Mutating an antibody Fv against a DDE endonuclease

The target is a DDE endonuclease from Pseudomonadota: MKITLTDAQKEALELMHDTTRDGRVRDRIKAVLLASEGWTAQMIAQALRIHESTVNRHLKDYFSEEKLVPQNGGL

The starting Fv, with heavy (H:) and light (L:) chains each numbered sequentially: VH: QVQLVQSGAEVKKPGSSVKVSCKASGGSAKIKSASWVRQAPGQGLEYLGWISVKLDLEKYNEKFKGRVTITADKSTSTAYMELSSLRSEDTAVYYCARNLLFGPGPGGEDYWGQGTMVTVSS VL: DVVMTQSPLSLPVTLGQPASISCRSSQSLVSDNGDNRLYWFQQRPGQSPRRLIYKASNRVSGVPDRFSGSGSGTDFTLKISRVEAEDVGVYYCMQLIHLPLTFGQGTKLEIK

Modelled complex:
Amino acid sequence: MKITLTDAQKEALELMHDTTRDGRVRDRIKAVLLASEGWTAQMIAQALRIHESTVNRHLKDYFSEEKLVPQNGGL
Amino acid sequence: QVQLVQSGAEVKKPGSSVKVSCKASGGSAKIKSASWVRQAPGQGLEYLGWISVKLDLEKYNEKFKGRVTITADKSTSTAYMELSSLRSEDTAVYYCARNLLFGPGPGGEDYWGQGTMVTVSS
Amino acid sequence: DVVMTQSPLSLPVTLGQPASISCRSSQSLVSDNGDNRLYWFQQRPGQSPRRLIYKASNRVSGVPDRFSGSGSGTDFTLKISRVEAEDVGVYYCMQLIHLPLTFGQGTKLEIK
């Protein structure tokens, strides 16, 4: 799954990562930010020490939640 | 333009440790991540590991796990690589690099330090 | 680990002639989005490495257009259309599909 972030989206995720104490939320944010930097799900799984299926779930969950955010073309 | 400046050459005895620094200056000097690569004399490039300061993550090449520690200091924009239990085969030039692990930006550029020669001899 | 195999390891070339360097990986370098995660680096004598090509075929900004990359999957090629004196050095391929990053053995390009 390909993740493309605007600079504003990246900054918001970075701030949320700095302020959130929930480890699962932090892992999801890490997965999304790394994917946006071009990391593969395999590399992300290696770095986070979790299964690749968990990485894919994190990315899918983010994509599902992103439906509440304006489309790139609408900006 | 970002410059990565590494600490000077070191001569070490077997069994000791070495800590190499890599300081960013110019341009966007704020350190976010760094990679370390080494090159033994007359040999190819070998990846040691990487750190992301922003994400509180580090990952090492398992070949070196247990002997390599990579850290960073945001206040000084400096990354460090420490290699312990040195052996003669650790004699190499050690490079720090940025943008090695990430997809390239618009220009595709990476940034490397000048290299630090570490010589391990009895 | 992904094993990267270069050939030739030594490449003497007449100035102005083309050069070609092969890189083969032990497994596919194609990512989920179809990108070939293969990169070429140049190391001139006495200098740090620098990236020349990213994602198999894209030149890094500032790299002369005489350098080109091609290939997909497990087989990749770096070509220099007309070798210049400044092209002397060692060329490495690198994969970025799995950690740890791994490099080919290097190809030493010399002017004969």

Every structure and every effect on binding described here is computed, not measured.

1. L:Arg37, in CDR-L1, hydrogen-bonds to the backbone of target Gly38. Does the L:R37Y mutant outperform the starting design, our first baseline? No, it is predicted to bind far worse. It yields no reliable model of the complex, so the contacts cannot tell us why.

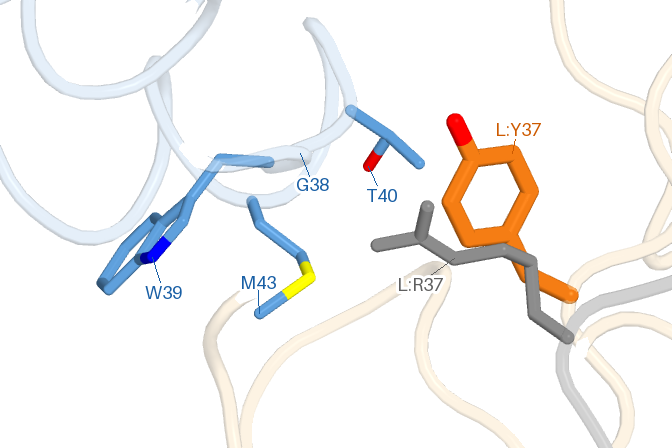
L:R37Y beside target Gly38, Trp39, Thr40 and Met43, with the old side chain gray, the new one orange and target residues blue. Dashes in these pictures mark polar contacts in a single prediction; some don't hold up in repeat predictions, and the text doesn't count them.

2. H:Leu55, in CDR-H2, rests against target Lys30 and Leu34, and its backbone hydrogen-bonds to that lysine. Does H:L55V make a better or a worse binder? A far worse one, by prediction. Its placement is uncertain, though valine may be too short to fill leucine's space.

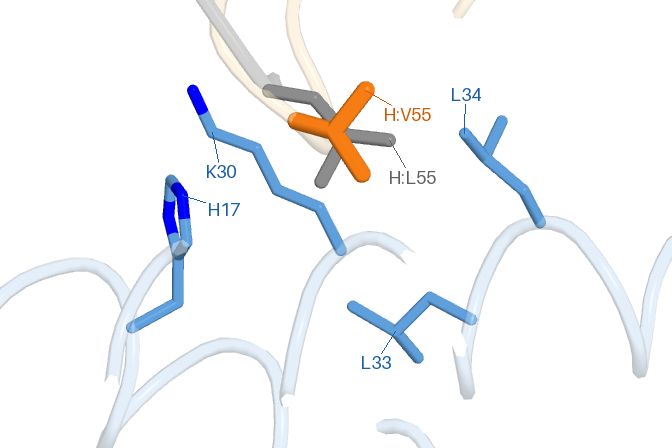
H:L55V beside target His17, Lys30, Leu33 and Leu34.

3. L:Leu99, in CDR-L3, touches target Trp39, Met43 and Gln46, with a hydrogen bond from its backbone to the last. Does L:L99Y improve binding? No, predicted binding is much worse. No trustworthy pose emerges; perhaps the ring is too bulky for this spot.

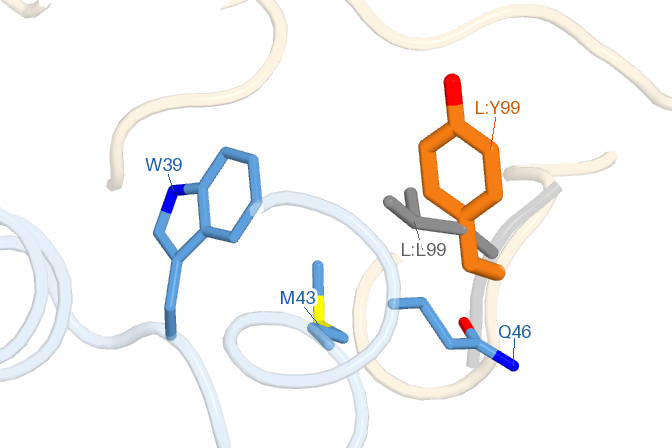
L:L99Y beside target Trp39, Met43 and Gln46.

4. Does L:L99S, which puts a small polar residue in place of that same leucine, outperform the baseline? No, it is predicted to fall far short, again without a dependable pose. Serine probably offers too little nonpolar surface to cover target Met43.

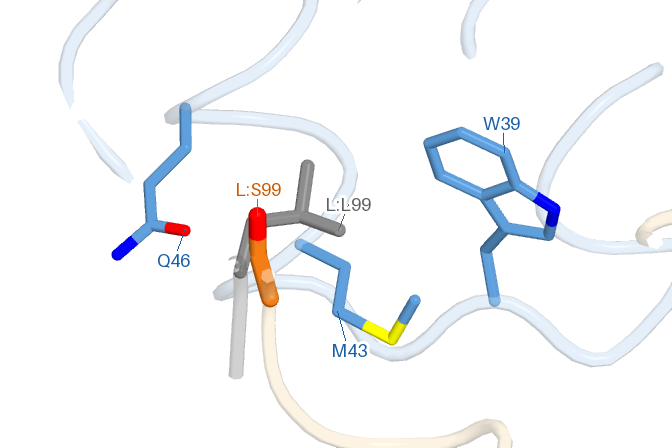
L:L99S beside target Trp39, Met43 and Gln46.

5. L:Ile97, in CDR-L3, hydrogen-bonds to target Thr40 through its backbone. Is L:I97F better or worse? Neither; predicted binding stays comparable, and the baseline stands. The bond survives and the ring meets target Gln42, while L:His98 shifts its packing from that residue to target Gln46. The contacts seem mostly to be redistributed.

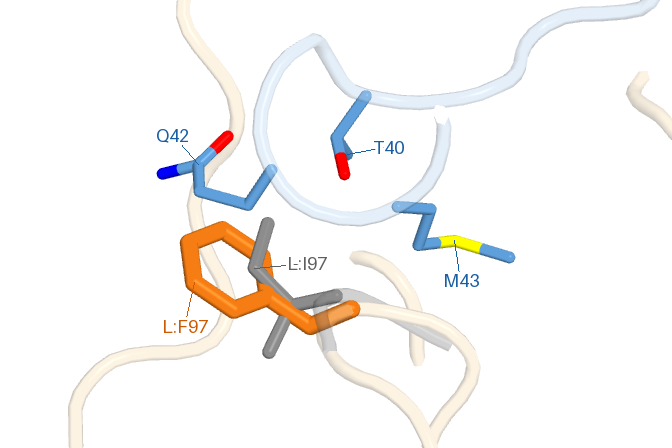
L:I97F beside target Thr40, Gln42 and Met43.

6. L:His98, also in CDR-L3, lies against target Gln42 and hydrogen-bonds to it. Does L:H98Q improve binding? Yes, in the prediction, and this mutant becomes the baseline. Glutamine makes the same contacts, so they do not explain the gain, though its flexible amide may pair more comfortably with the target's amide.

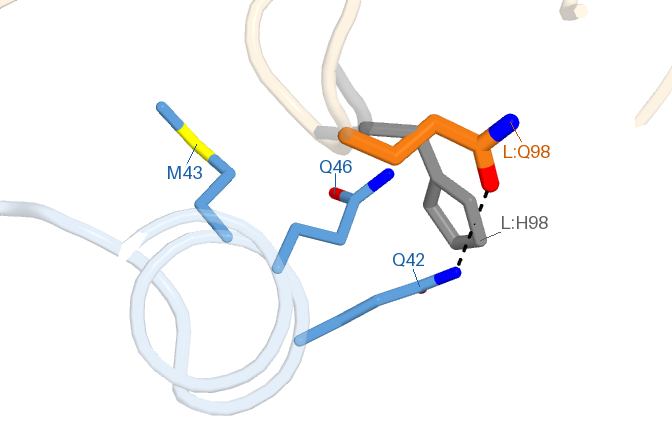
L:H98Q beside target Gln42, Met43 and Gln46.

7. H:Phe102, in CDR-H3, leans on target Glu37. Does H:F102R outperform the baseline? Yes, it is predicted to, and it is carried forward. Arginine still touches the glutamate, while H:Asp56 loses a salt bridge to target Arg26. A positive charge plausibly suits the acidic neighbor, although this model shows no salt bridge between them.

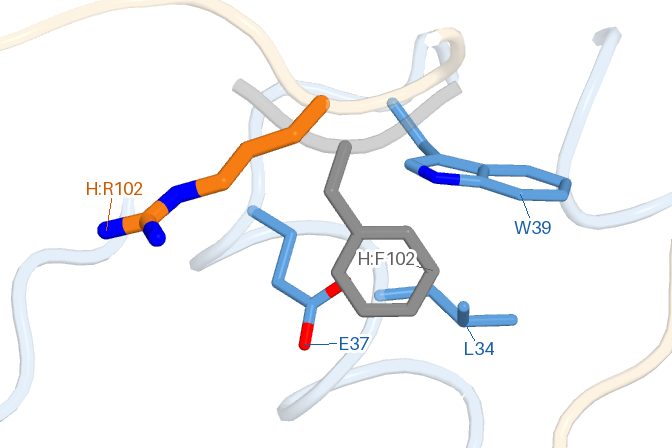
H:F102R beside target Leu34, Glu37 and Trp39.

8. L:Ile97 still holds target Thr40 with its own backbone. Does L:I97L help or hurt? Neither; computed binding is comparable, and isoleucine stays. Leucine keeps the hydrogen bond, which suggests that the main chain matters more here than the side chain.

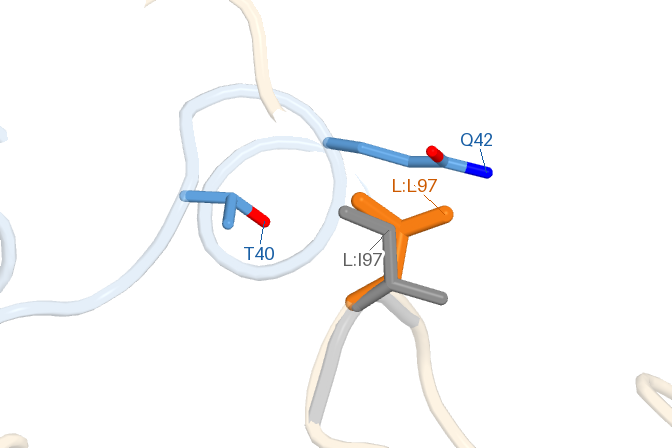
L:I97L beside target Thr40 and Gln42.

9. H:Leu57, in CDR-H2, sits against target Lys30 and Leu48. Does H:L57H improve binding? No, it makes predicted binding worse. Histidine keeps the contact with target Leu48 and hydrogen-bonds to target Lys30 and the Ala47 backbone, while other binder residues gain packing. The new bonds may not repay the cost of stripping water from a polar group.

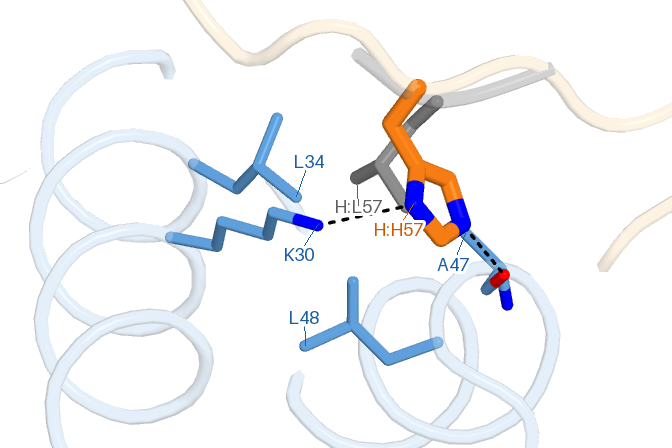
H:L57H beside target Lys30, Leu34, Ala47 and Leu48.

10. L:Arg37 now touches target Thr40 as well as bonding to the Gly38 backbone. Does L:R37N outperform the baseline? No, they are predicted to perform alike, so arginine stays. Asparagine loses the bond and only grazes target Thr40, implying that these contacts contribute little in this baseline.

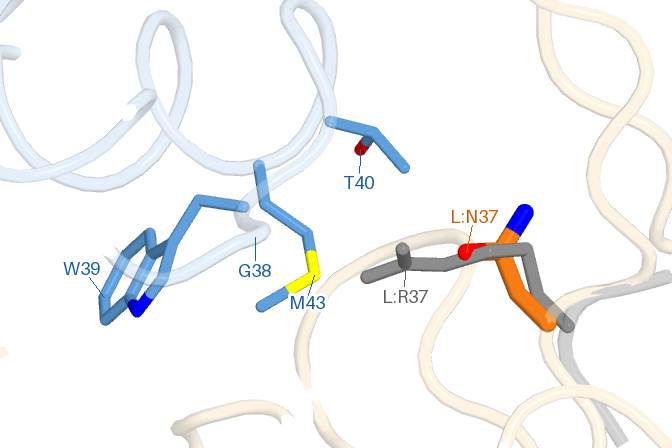
L:R37N beside target Gly38, Trp39, Thr40 and Met43.

11. Return to H:Leu57, against target Lys30 and Leu48. Does H:L57Q give a better or a worse binder? A worse one, as modelled. Like histidine, glutamine touches target Leu48 and bonds to Lys30 and the Ala47 backbone, with extra contacts appearing elsewhere. Two polar replacements with the same result point to a preference for nonpolar packing.

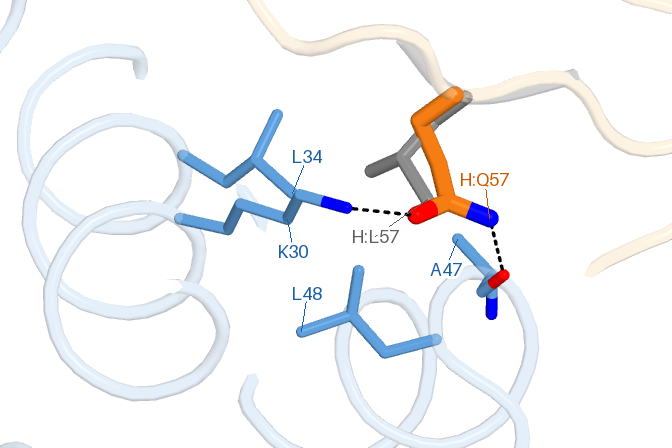
H:L57Q beside target Lys30, Leu34, Ala47 and Leu48.

12. In this baseline L:Leu99 contacts target Met43 and Gln46. Does L:L99H improve binding? No, it is expected to weaken it. Histidine retains the packing and backbone hydrogen bond with target Gln46 but loses Met43, so leucine's hydrophobic fit against the methionine is probably what counts.

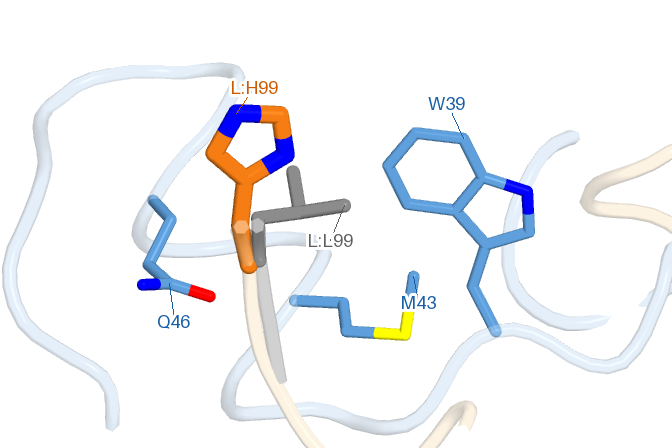
L:L99H beside target Trp39, Met43 and Gln46.

13. L:Arg37 bonds to the target's Gly38 backbone and touches Thr40. With L:H98Q/H:F102R in place, does L:R37Y outperform the baseline? No, their predictions are alike, and arginine remains. Tyrosine reproduces both contacts. The same mutation does great harm in mutant 1, so the improved interface may be better able to absorb a change here.

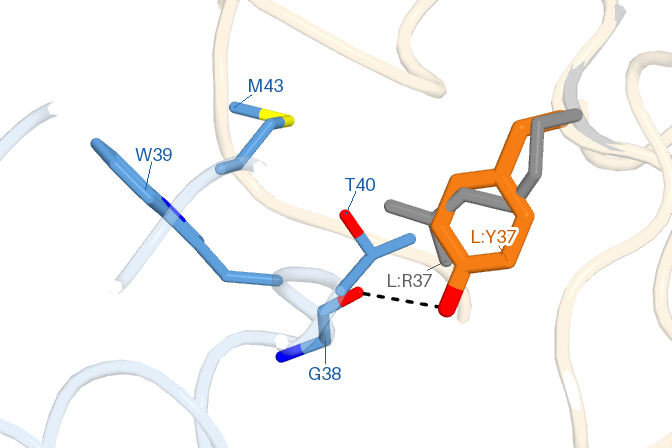
L:R37Y beside target Gly38, Trp39, Thr40 and Met43.

14. L:Leu96, in CDR-L3, presses against target Met43. Is L:L96I better or worse? Neither; it is computed to be comparable and is not kept. Isoleucine meets the same methionine, and apparently either aliphatic shape will serve.

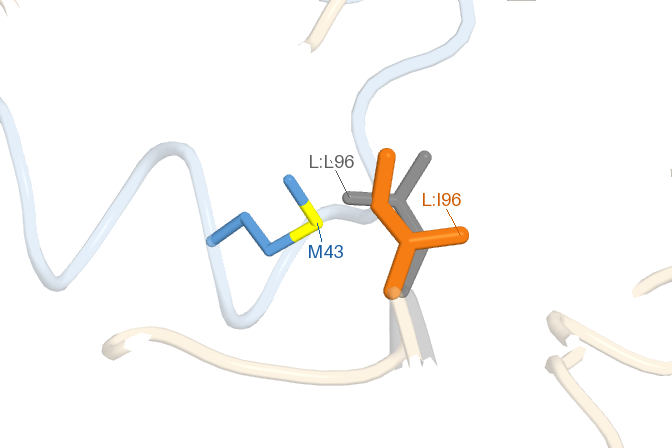
L:L96I beside target Met43.

15. Does L:R37M, replacing the arginine that contacts target Gly38 and Thr40, improve binding? No, the predicted effect is roughly neutral, and the baseline holds. Methionine touches target Thr40 without the Gly38 bond, and L:Asn33 gains a hydrogen bond to the backbone of target Met1. Arginine's charge again looks dispensable in this background.

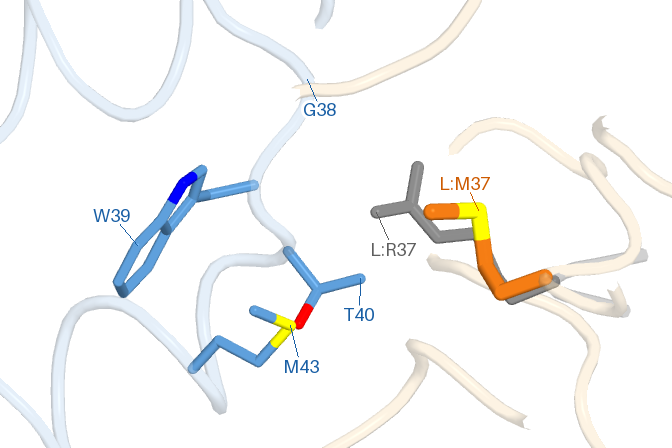
L:R37M beside target Gly38, Trp39, Thr40 and Met43.

16. H:Leu55 lies against target Lys30 and Leu34. Does H:L55V outperform the present baseline? No, it is predicted to underperform. Valine touches target Lys30 and Leu33 and bonds to the lysine through its backbone, but misses Leu34. H:Asp56 regains its salt bridge, while H:Leu57 trades target Lys30 for Ala47. The lost packing likely outweighs these gains.

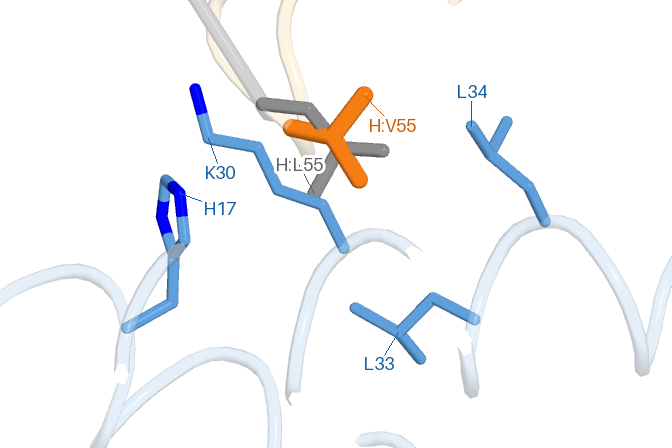
H:L55V beside target His17, Lys30, Leu33 and Leu34.

17. H:Pro104, in CDR-H3, makes no consistent contact with the target. Does H:P104N make a better or a worse binder? A better one, by prediction, and it becomes the baseline. Asparagine settles against target Glu37 and Gly38, and H:Arg102 now forms a salt bridge with that glutamate. Removing proline's rigid ring may let the loop fit more closely.

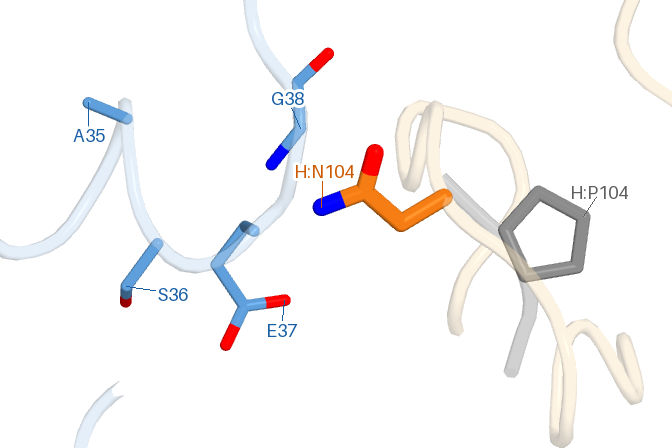
H:P104N beside target Ala35, Ser36, Glu37 and Gly38.

18. H:Ile31, in CDR-H1, also lacks a lasting target contact. Does H:I31L improve binding? No, it is predicted to be roughly neutral and is not adopted. Leucine does not engage the target either, which is presumably why little changes.

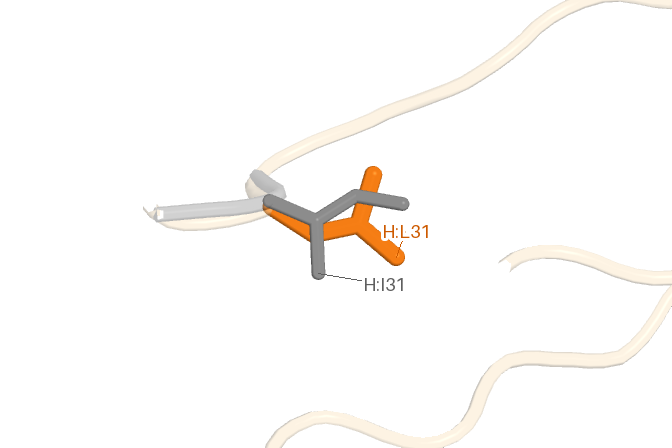
H:I31L, with no target residue near enough to be drawn.

The best design overall is mutant 17, which carries L:H98Q/H:F102R/H:P104N and is predicted to bind far better than the start, with a confidently modelled interface.

Its sequence: VH: QVQLVQSGAEVKKPGSSVKVSCKASGGSAKIKSASWVRQAPGQGLEYLGWISVKLDLEKYNEKFKGRVTITADKSTSTAYMELSSLRSEDTAVYYCARNLLRGNGPGGEDYWGQGTMVTVSS VL: DVVMTQSPLSLPVTLGQPASISCRSSQSLVSDNGDNRLYWFQQRPGQSPRRLIYKASNRVSGVPDRFSGSGSGTDFTLKISRVEAEDVGVYYCMQLIQLPLTFGQGTKLEIK

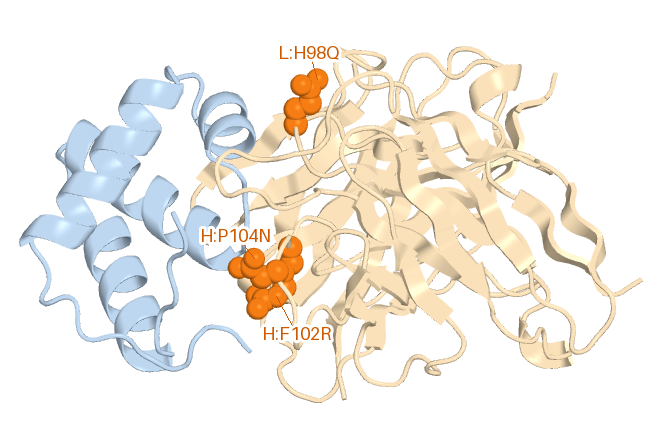
The whole final complex, with the target pale blue, the binder pale orange and the side chains that differ from the start as orange spheres.

So what does this target want from a binder? The predictions favor leucine at three positions: H:55 against target Lys30 and Leu34, H:57 against target Lys30 and Leu48, and L:99 against target Met43 and Gln46. Leucine or isoleucine at L:96 also covers the methionine. H:Trp50 and H:Leu101 lie against target Trp39, though no mutant tests their importance.

Around this nonpolar patch, the predictions favor polar partners: glutamine at L:98 for target Gln42, and arginine at H:102 with asparagine at H:104 for target Glu37 and Gly38. L:97 bonds through its backbone and accepts each hydrophobic side chain tried, while L:37 tolerates varied replacements once L:H98Q/H:F102R is present.

The predictions argue against shortening H:Leu55 to valine, making H:Leu57 polar, or swapping L:Leu99 for a ring or a small polar residue. At the two heavy-chain positions, added hydrogen bonds do not appear to make up for the loss of leucine's fit.